Nanobody edits against a Bacillota Roadblock/LAMTOR2 domain protein

The nanobody covered a patch of aromatic and aliphatic side chains, bordered by acidic loops and the C-terminus, on a Roadblock/LAMTOR2 domain-containing protein from a Bacillota bacterium. All structures were predicted and all effects came from comparing their computed interface scores, so nothing was measured.

Target sequence: MDYKVMLDGTLKKVEGVLTVSFCGVDGLGIANSTYPVLPPNLEIGDAQVATFIVHKRDSLKQIGVEGFVEDITIAGRYVVLIRMVSDDYFVSMICSQLVNIKKARYHLFLLAEQLKREIT

Starting nanobody (VHH): DVQLVESGGGVVQPGGSLRLSCVASGYTVSNAESGWYRQAPGKEREKVAHISRSGRTTYADSAKGRFTISRDESKNTVYLQMNSLRPEDTAAYYCRAFVPSEAGAYWGQGTLVTVSS

Predicted complex (target, then binder):
Amino acid sequence: MDYKVMLDGTLKKVEGVLTVSFCGVDGLGIANSTYPVLPPNLEIGDAQVATFIVHKRDSLKQIGVEGFVEDITIAGRYVVLIRMVSDDYFVSMICSQLVNIKKARYHLFLLAEQLKREIT
Amino acid sequence: DVQLVESGGGVVQPGGSLRLSCVASGYTVSNAESGWYRQAPGKEREKVAHISRSGRTTYADSAKGRFTISRDESKNTVYLQMNSLRPEDTAAYYCRAFVPSEAGAYWGQGTLVTVSS
Repeated sequence: MDYKVMLDGTLKKVEGVLTVSFCGVDGLGIANSTYPVLPPNLEIGDAQVATFIVHKRDSLKQIGVEGFVEDITIAGRYVVLIRMVSDDYFVSMICSQLVNIKKARYHLFLLAEQLKREIT
Repeated sequence: DVQLVESGGGVVQPGGSLRLSCVASGYTVSNAESGWYRQAPGKEREKVAHISRSGRTTYADSAKGRFTISRDESKNTVYLQMNSLRPEDTAAYYCRAFVPSEAGAYWGQGTLVTVSS
């Protein structure tokens, strides 16, 4: 299976998506796809996103909220989408602020479901 | 190179038990997604059991309560304990691993399980 091809396809489906990543919660980047020219100082931050997921999931569990599935973060000029593939893996997008969030979220969900079927 | 080698198949009577083993090389089993699949003659291959990197297990409805997937990191082996076997469990059983560091999935060659009187 060529995961890069899957991620490239997802990147192309939604205008404004800058990166798509498939990564383990341990920070191991499995595959990624990026728009050819990224804004200055924007990095693919798979390890940082993984740390965020682990800490957020642990914090929610401490207040009795389990089953973390997705996150939508709006920060400055960006929208960061996270969707769990399983407890051990996630997919993410970094998008420009003008992205159609509903469309991006939907295509990230489709990617997550496809990857879940491929890895289990 | 990643390799998976199954063993433990055989012929058993209904109600009997078998333990299948899948010895992995080229990666550490606690760093992979592992599963057991089976294929009966004329049927599609189906998932039977899965164990995640973190140790979370899931089972097909046909296996719940009878089969247990586990692993032993010291032996780098994934197991399928099959209890209360039925004739419909007759199939070739395959070990599968998704190895994230290799960005790939790998299959064993299979081991045959026959349940008959």

Residues are numbered sequentially along each chain, without an antibody numbering scheme. At the start, binder F98 in CDR3 lay against target F22, I30 and Y89 on the strands and Y3 and I119 on the helices. Binder P100 also rested on target I30 and Y89, and binder E33 in CDR1 hydrogen-bonded to that tyrosine. In CDR2, R53, S54 and R56 paired with target D26, D88 and D87, respectively. Binder R96 and the framework residues Y37, K47 and H50 met the end of the target chain.

Each variant was made from, and compared with, the best design up to that point, called the working design.

Variant 1. F98V/S101F came out far behind the starting design in the prediction. Binder F98 had spanned the target's hydrophobic patch, whereas S101 had only grazed target L28. The variant could not be placed reliably on the target. A short, branched valine probably could not cover the same surface as a ring, although the added bulk at 101 may also have mattered.

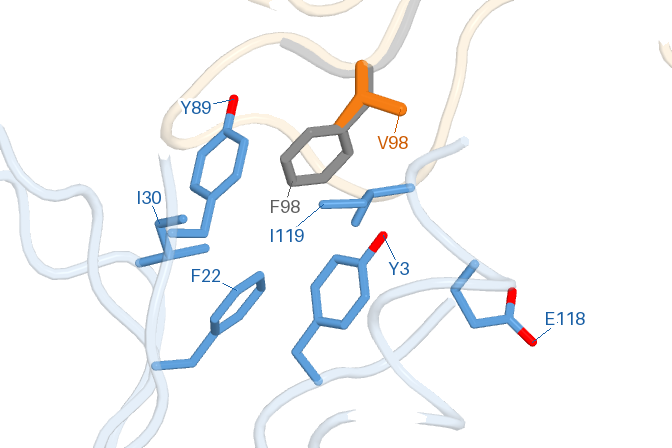
F98V overlaid on the earlier pose near target Y3, F22, I30, Y89 and I119, with the old side chain gray, the new one orange and target residues blue. These views use one predicted model apiece and draw its polar contacts as dashes; only those that persist from model to model count as bonds in the text.

Variant 2. R96S/F98N was predicted to be severely damaging, and no dependable binding mode emerged. Serine was probably too short for the hydrogen bond that binder R96 had made to the backbone of target E118, while asparagine offered a polar amide to a largely nonpolar patch. Either CDR3 edit could have been responsible.

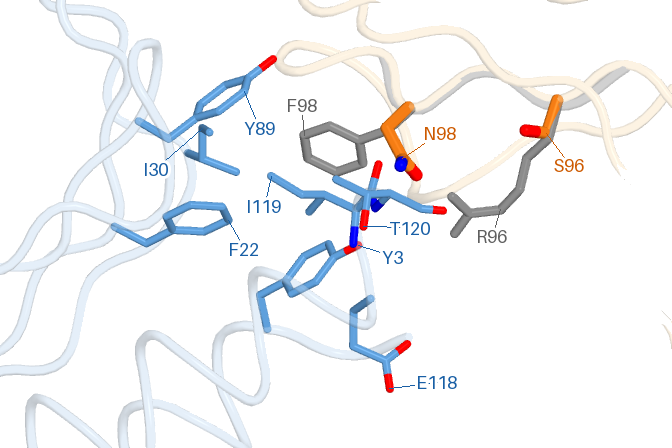
R96S/F98N overlaid on the earlier pose, with target Y3, F22, Y89, E118 and I119.

Variant 3. N31D/P100V was far inferior by the score. Binder N31 in CDR1 had made no lasting contact, while P100 had rested on target I30 and Y89. The new complex was too uncertain to interpret. Valine is hydrophobic but lacks proline's backbone restraint, so CDR3 may have loosened, though the extra negative charge at 31 could not be excluded as a cause.

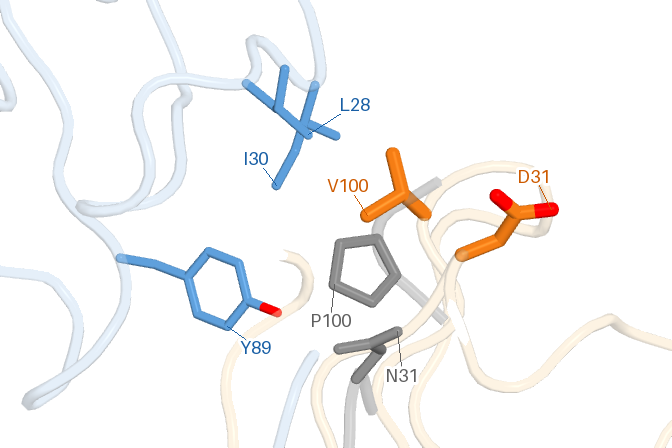
N31D/P100V, shown with target L28, I30 and Y89.

Variant 4. S101T was predicted to be tolerated, scoring about level with the starting design. Threonine added a methyl group to this CDR3 position but, like serine, only brushed target L28. The edit was not carried forward.

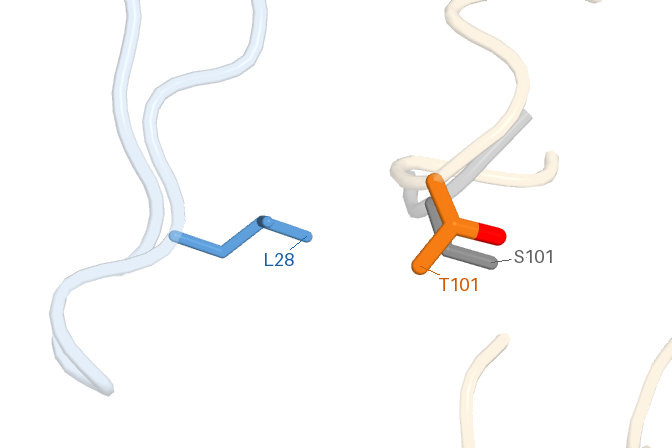
S101T beside target L28.

Variant 5. With S54T/R56F/R96Q/S101R, the nanobody fell far behind in the prediction and had no reliable placement. Binder S54 had hydrogen-bonded to target D88, R56 had formed a salt bridge with target D87, and R96 had reached the backbone of target E118. Removing both arginines plausibly weakened these polar attachments, but no single edit could be blamed.

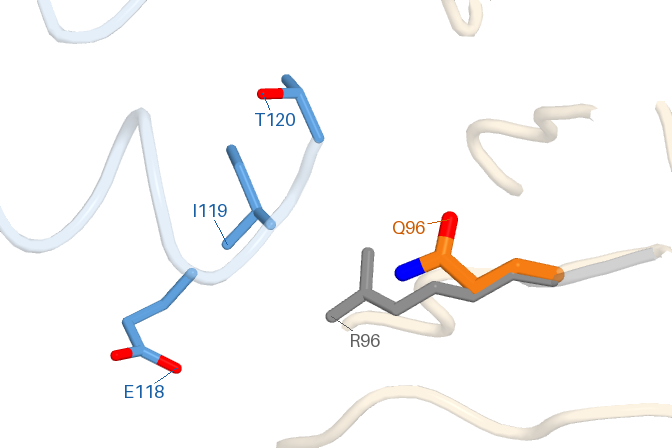
R96Q superimposed on the earlier pose, near target E118, I119 and T120.

Variant 6. S52M was inferior by the score. The small CDR2 serine had made only glancing contact with target D88, and with methionine the binding mode became uncertain. A longer, nonpolar side chain may have fitted poorly beside the acidic loop, or it may have disturbed CDR2 itself.

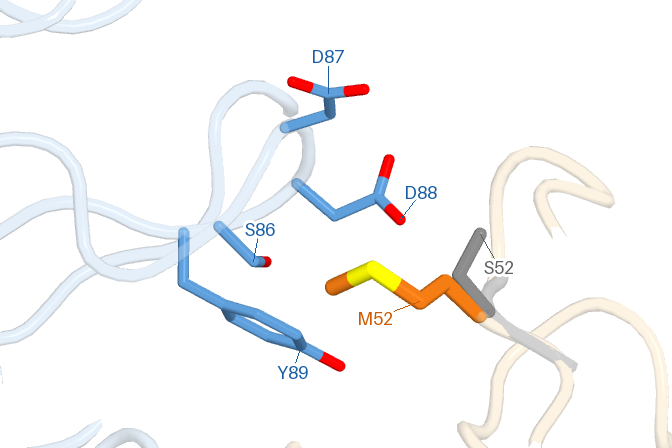
S52M overlaid on the earlier pose, beside target S86, D87, D88 and Y89.

Variant 7. F98L/P100A was predicted to be very damaging, leaving no trustworthy model of the complex. Binder F98 and P100 had jointly covered target I30 and Y89. Both replacements were nonpolar but smaller, which suggested that hydrophobicity alone was insufficient and that size or ring shape mattered at one or both positions.

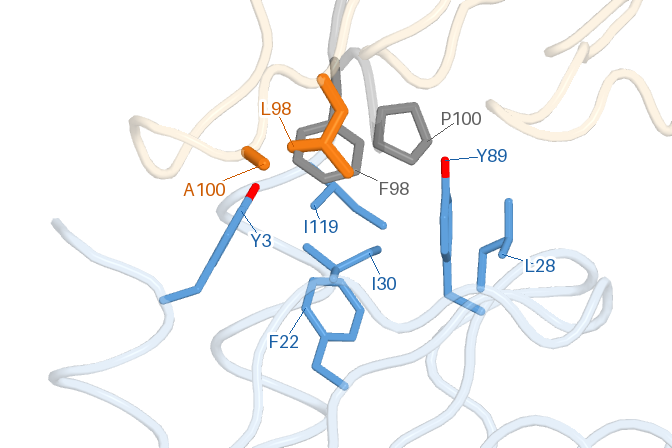
F98L/P100A among target Y3, F22, L28, I30, Y89 and I119.

Variant 8. E33D came out ahead in the prediction and became the working design. Shorter by one methylene, the CDR1 aspartate kept the hydrogen bond and packing with target Y89 and also lay against target I119. Binder H50 gained a hydrogen bond to the I119 backbone, and binder R56 gained packing against target D87. The like charge of target D88 was still close, so the benefit seemed to come from a closer fit more than from relief of repulsion.

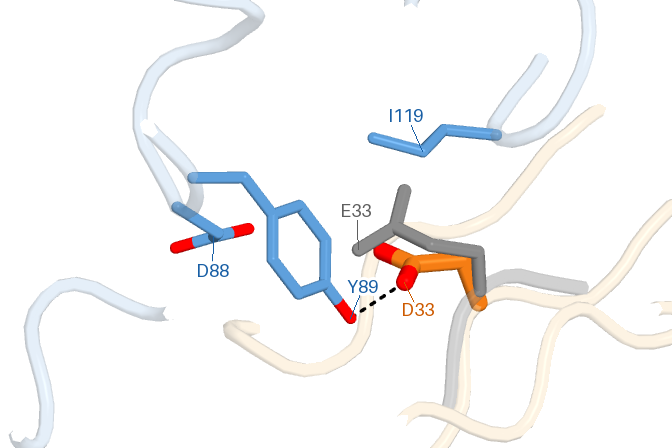
E33D with target D88, Y89 and I119.

Variant 9. D33V/S54K was greatly inferior to the new working design by the score. On charge alone, removing an acid and adding a base near target D88 might have looked attractive. However, the edits took away the binder groups that had hydrogen-bonded to target Y89 and D88, and no convincing complex was found. Those specific bonds may have mattered more than net charge.

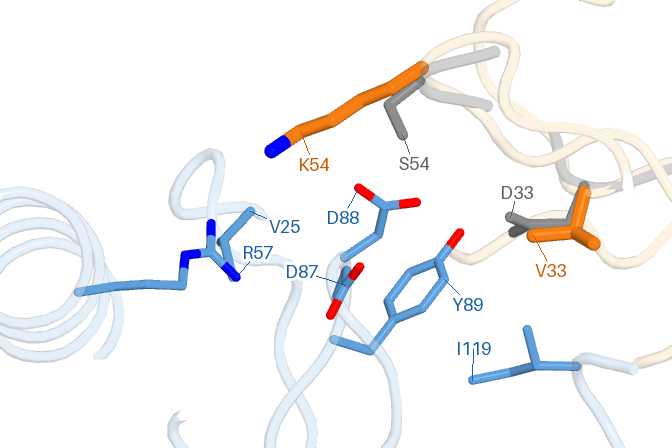
D33V/S54K superimposed on the earlier pose, with target D87, D88, Y89 and I119.

Variant 10. For F98Y/P100F, the predicted damage was large. Binder Y98 hydrogen-bonded to target Y3 and lay against Y3, E118 and I119, but had lost the strand residues F22, I30 and Y89. Binder F100 kept the contacts with target I30 and Y89 and added I119. Elsewhere, binder H50 lost its hold on target I119 and T120. New contacts from binder S52, R56 and R96 did not compensate, nor did the separation of binder D33 from target D88. The larger pair of rings appeared to have shifted the whole interface.

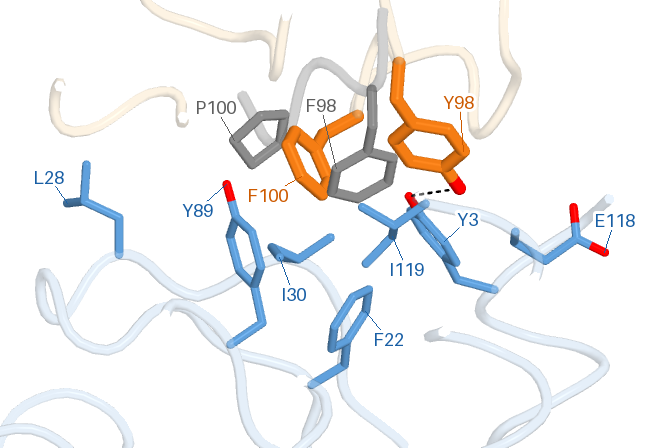
F98Y/P100F among target Y3, F22, I30, Y89, E118 and I119.

Variant 11. R53K/S101T/G104A/A105I was superior by the score, and all four edits entered the working design. Binder K53 kept the salt bridge to target D26 and the packing against D88, but gave up arginine's contact with Y89 and its hydrogen bond to the D88 backbone. Binder S54 gained a backbone hydrogen bond to D88. In CDR3, T101 still only skimmed target L28, A104 skimmed Y3, and I105 skimmed Y3 and E118. The visible changes lay in CDR2, but the gain could not be assigned to R53K alone.

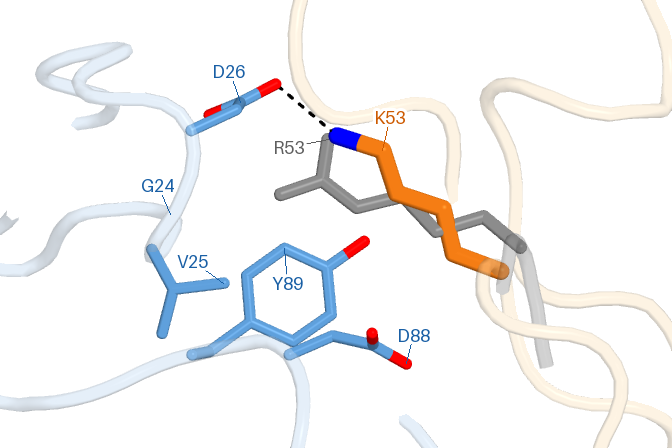
R53K near target V25, D26, D88 and Y89.

Variant 12. D33G/S52R/S54T/A104S finished far behind in the prediction, with no settled position on the target. Glycine removed the binder side chain that had engaged target Y89 and I119, while arginine and threonine added bulk where two serines had faced target D88. These seemed likelier causes than the edit at 104, on the fringe near target Y3, but the effects were not separated.

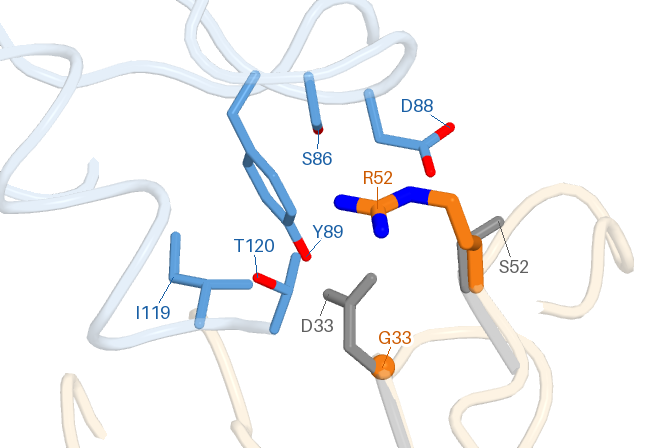
D33G and S52R overlaid on the earlier pose, with target S86, D88, Y89 and I119.

Variant 13. T101I/E102R was predicted to be advantageous, and both CDR3 edits were kept. Binder I101 still only grazed target L28, position 102 made no steady contact before or after, and binder P100 lost its packing against L28. The contacts did not explain the gain. Exchanging an acid for a base may have suited the acidic site at longer range.

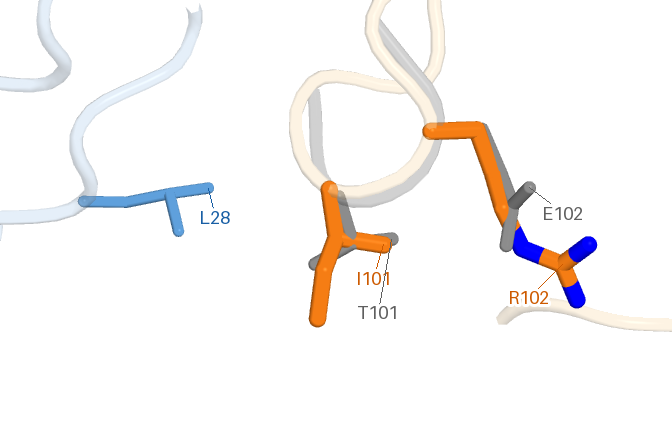
T101I/E102R, shown with target L28.

Variant 14. By the score, D33G/S52N/S54G/A103L was far inferior, and its placement was unreliable. The glycines removed the side-chain hydrogen bonds from binder D33 to target Y89 and from binder S54 to target D88, and may have made both loops more flexible. The other edits enlarged binder residues that had lightly touched the target, S52 at D88 and A103 at Y3 and I30, so crowding was also possible.

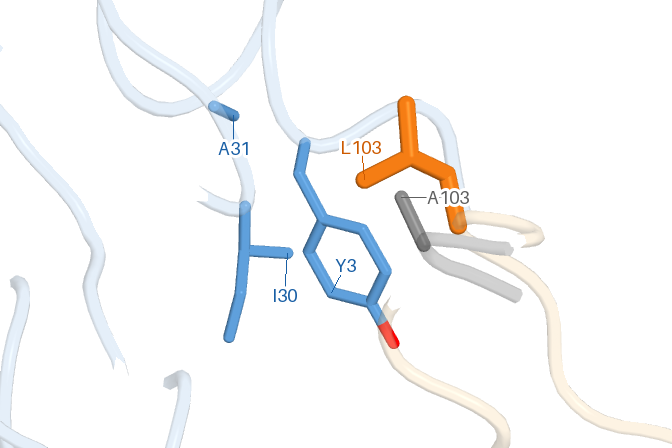
A103L superimposed on the earlier pose, near target Y3, I30 and A31.

Variant 15. A32S/T57L came out about even with the working design in the prediction and was not adopted. Neither binder position, 32 in CDR1 or 57 in CDR2, touched the target consistently before or after. This probably explained their tolerance despite lying next to the interface residues D33 and R56.

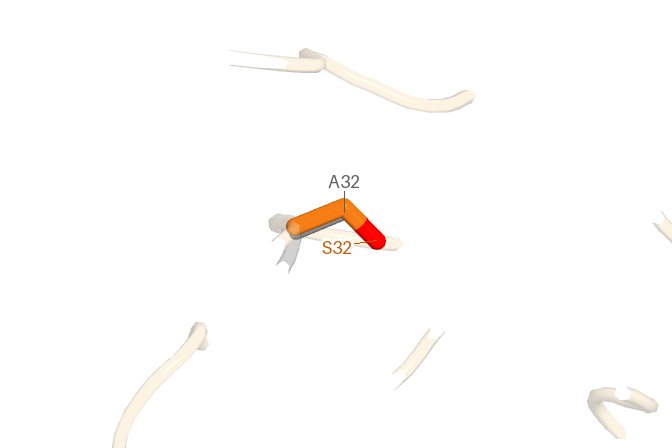
A32S, with no target residue near enough to be drawn.

Variant 16. The single edit I105Y was predicted to be highly damaging. Binder I105 had lightly touched target Y3 and E118, and tyrosine did the same while also brushing target M1. So small a change in contacts did not account for the loss, though a large ring may have been awkward at this edge of CDR3.

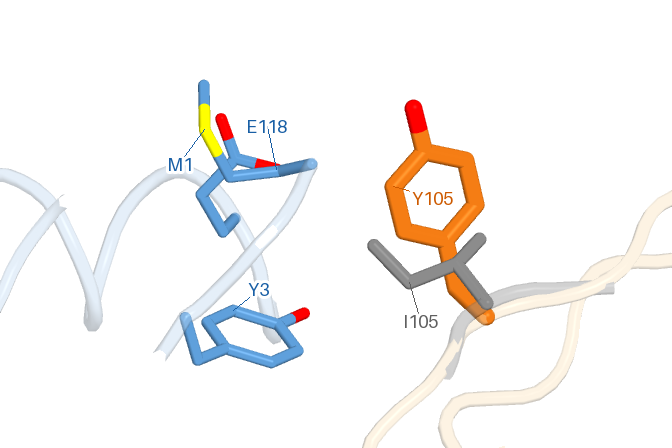
I105Y beside target M1, Y3 and E118.

Variant 17. S52K/K53I left the nanobody far behind in the prediction, without a credible binding mode. Isoleucine could not replace the salt bridge from binder K53 to target D26, and a lysine one position earlier did not rescue the design. As with methionine, a long side chain at 52 may itself have been unwelcome beside target D88.

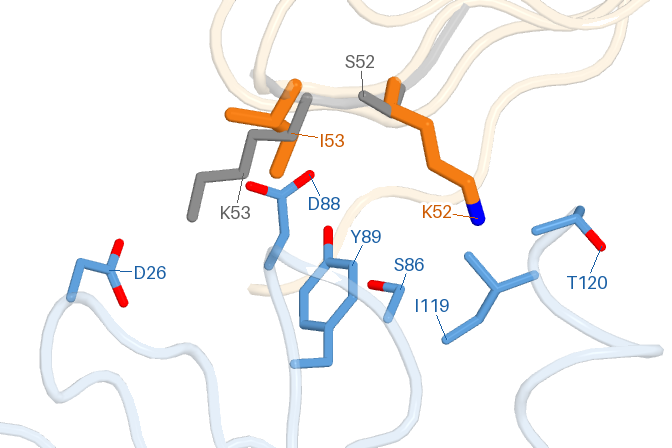
S52K/K53I overlaid on the earlier pose, with target D26, S86, D88 and Y89.

Variant 18. R96H/F98T was much inferior by the score and gave no dependable complex. Binder R96 had hydrogen-bonded to the backbone of target E118 and I119, and F98 had occupied the hydrophobic patch. Histidine probably lacked the reach for the first role and threonine the nonpolar surface for the second, though their shares of the loss were unknown.

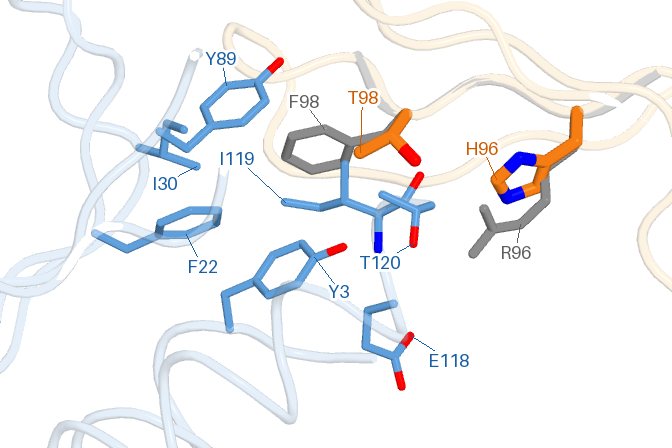
R96H/F98T superimposed on the earlier pose, with target Y3, F22, I30, Y89, E118 and I119.

The best design overall was variant 13, which carried E33D/R53K/S101I/E102R/G104A/A105I relative to the start. It came out far ahead of the starting nanobody in the prediction, and its interface was modelled with confidence.

Final nanobody: DVQLVESGGGVVQPGGSLRLSCVASGYTVSNADSGWYRQAPGKEREKVAHISKSGRTTYADSAKGRFTISRDESKNTVYLQMNSLRPEDTAAYYCRAFVPIRAAIYWGQGTLVTVSS

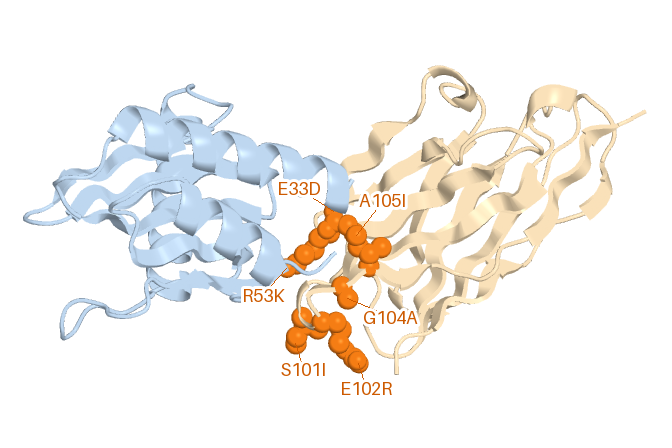
The whole final complex, with the target pale blue, the binder pale orange and side chains that differ from the start as orange spheres.

Against this target, the predictions favored phenylalanine at binder position 98, lying on target Y3, F22, I30, Y89 and I119, with proline at 100 over I30 and Y89. Every variant that replaced either residue fell far behind, whether the replacement was smaller, more polar or larger, although none changed one of them alone.

Around that core, the predictions favored polar side chains of the right length. Aspartate at binder 33 was preferred to glutamate against target Y89 and I119. In CDR2, the preferred pattern was a small serine at 52, a basic residue at 53 for target D26, serine at 54 for target D88, and arginine at 56 for target D87. Binder R96 held the backbone of target E118 and I119, while the unedited framework residues Y37, K47 and H50 met target T120.

The room for change lay at binder 32 and 57 and along the edge of CDR3, where I101, R102, A104 and I105 arrived in favorable combinations. The predictions argued against enlarging position 52, placing tyrosine at 105, or giving up the hydrogen-bonding side chains at 33 and 54 together, even for a more complementary charge.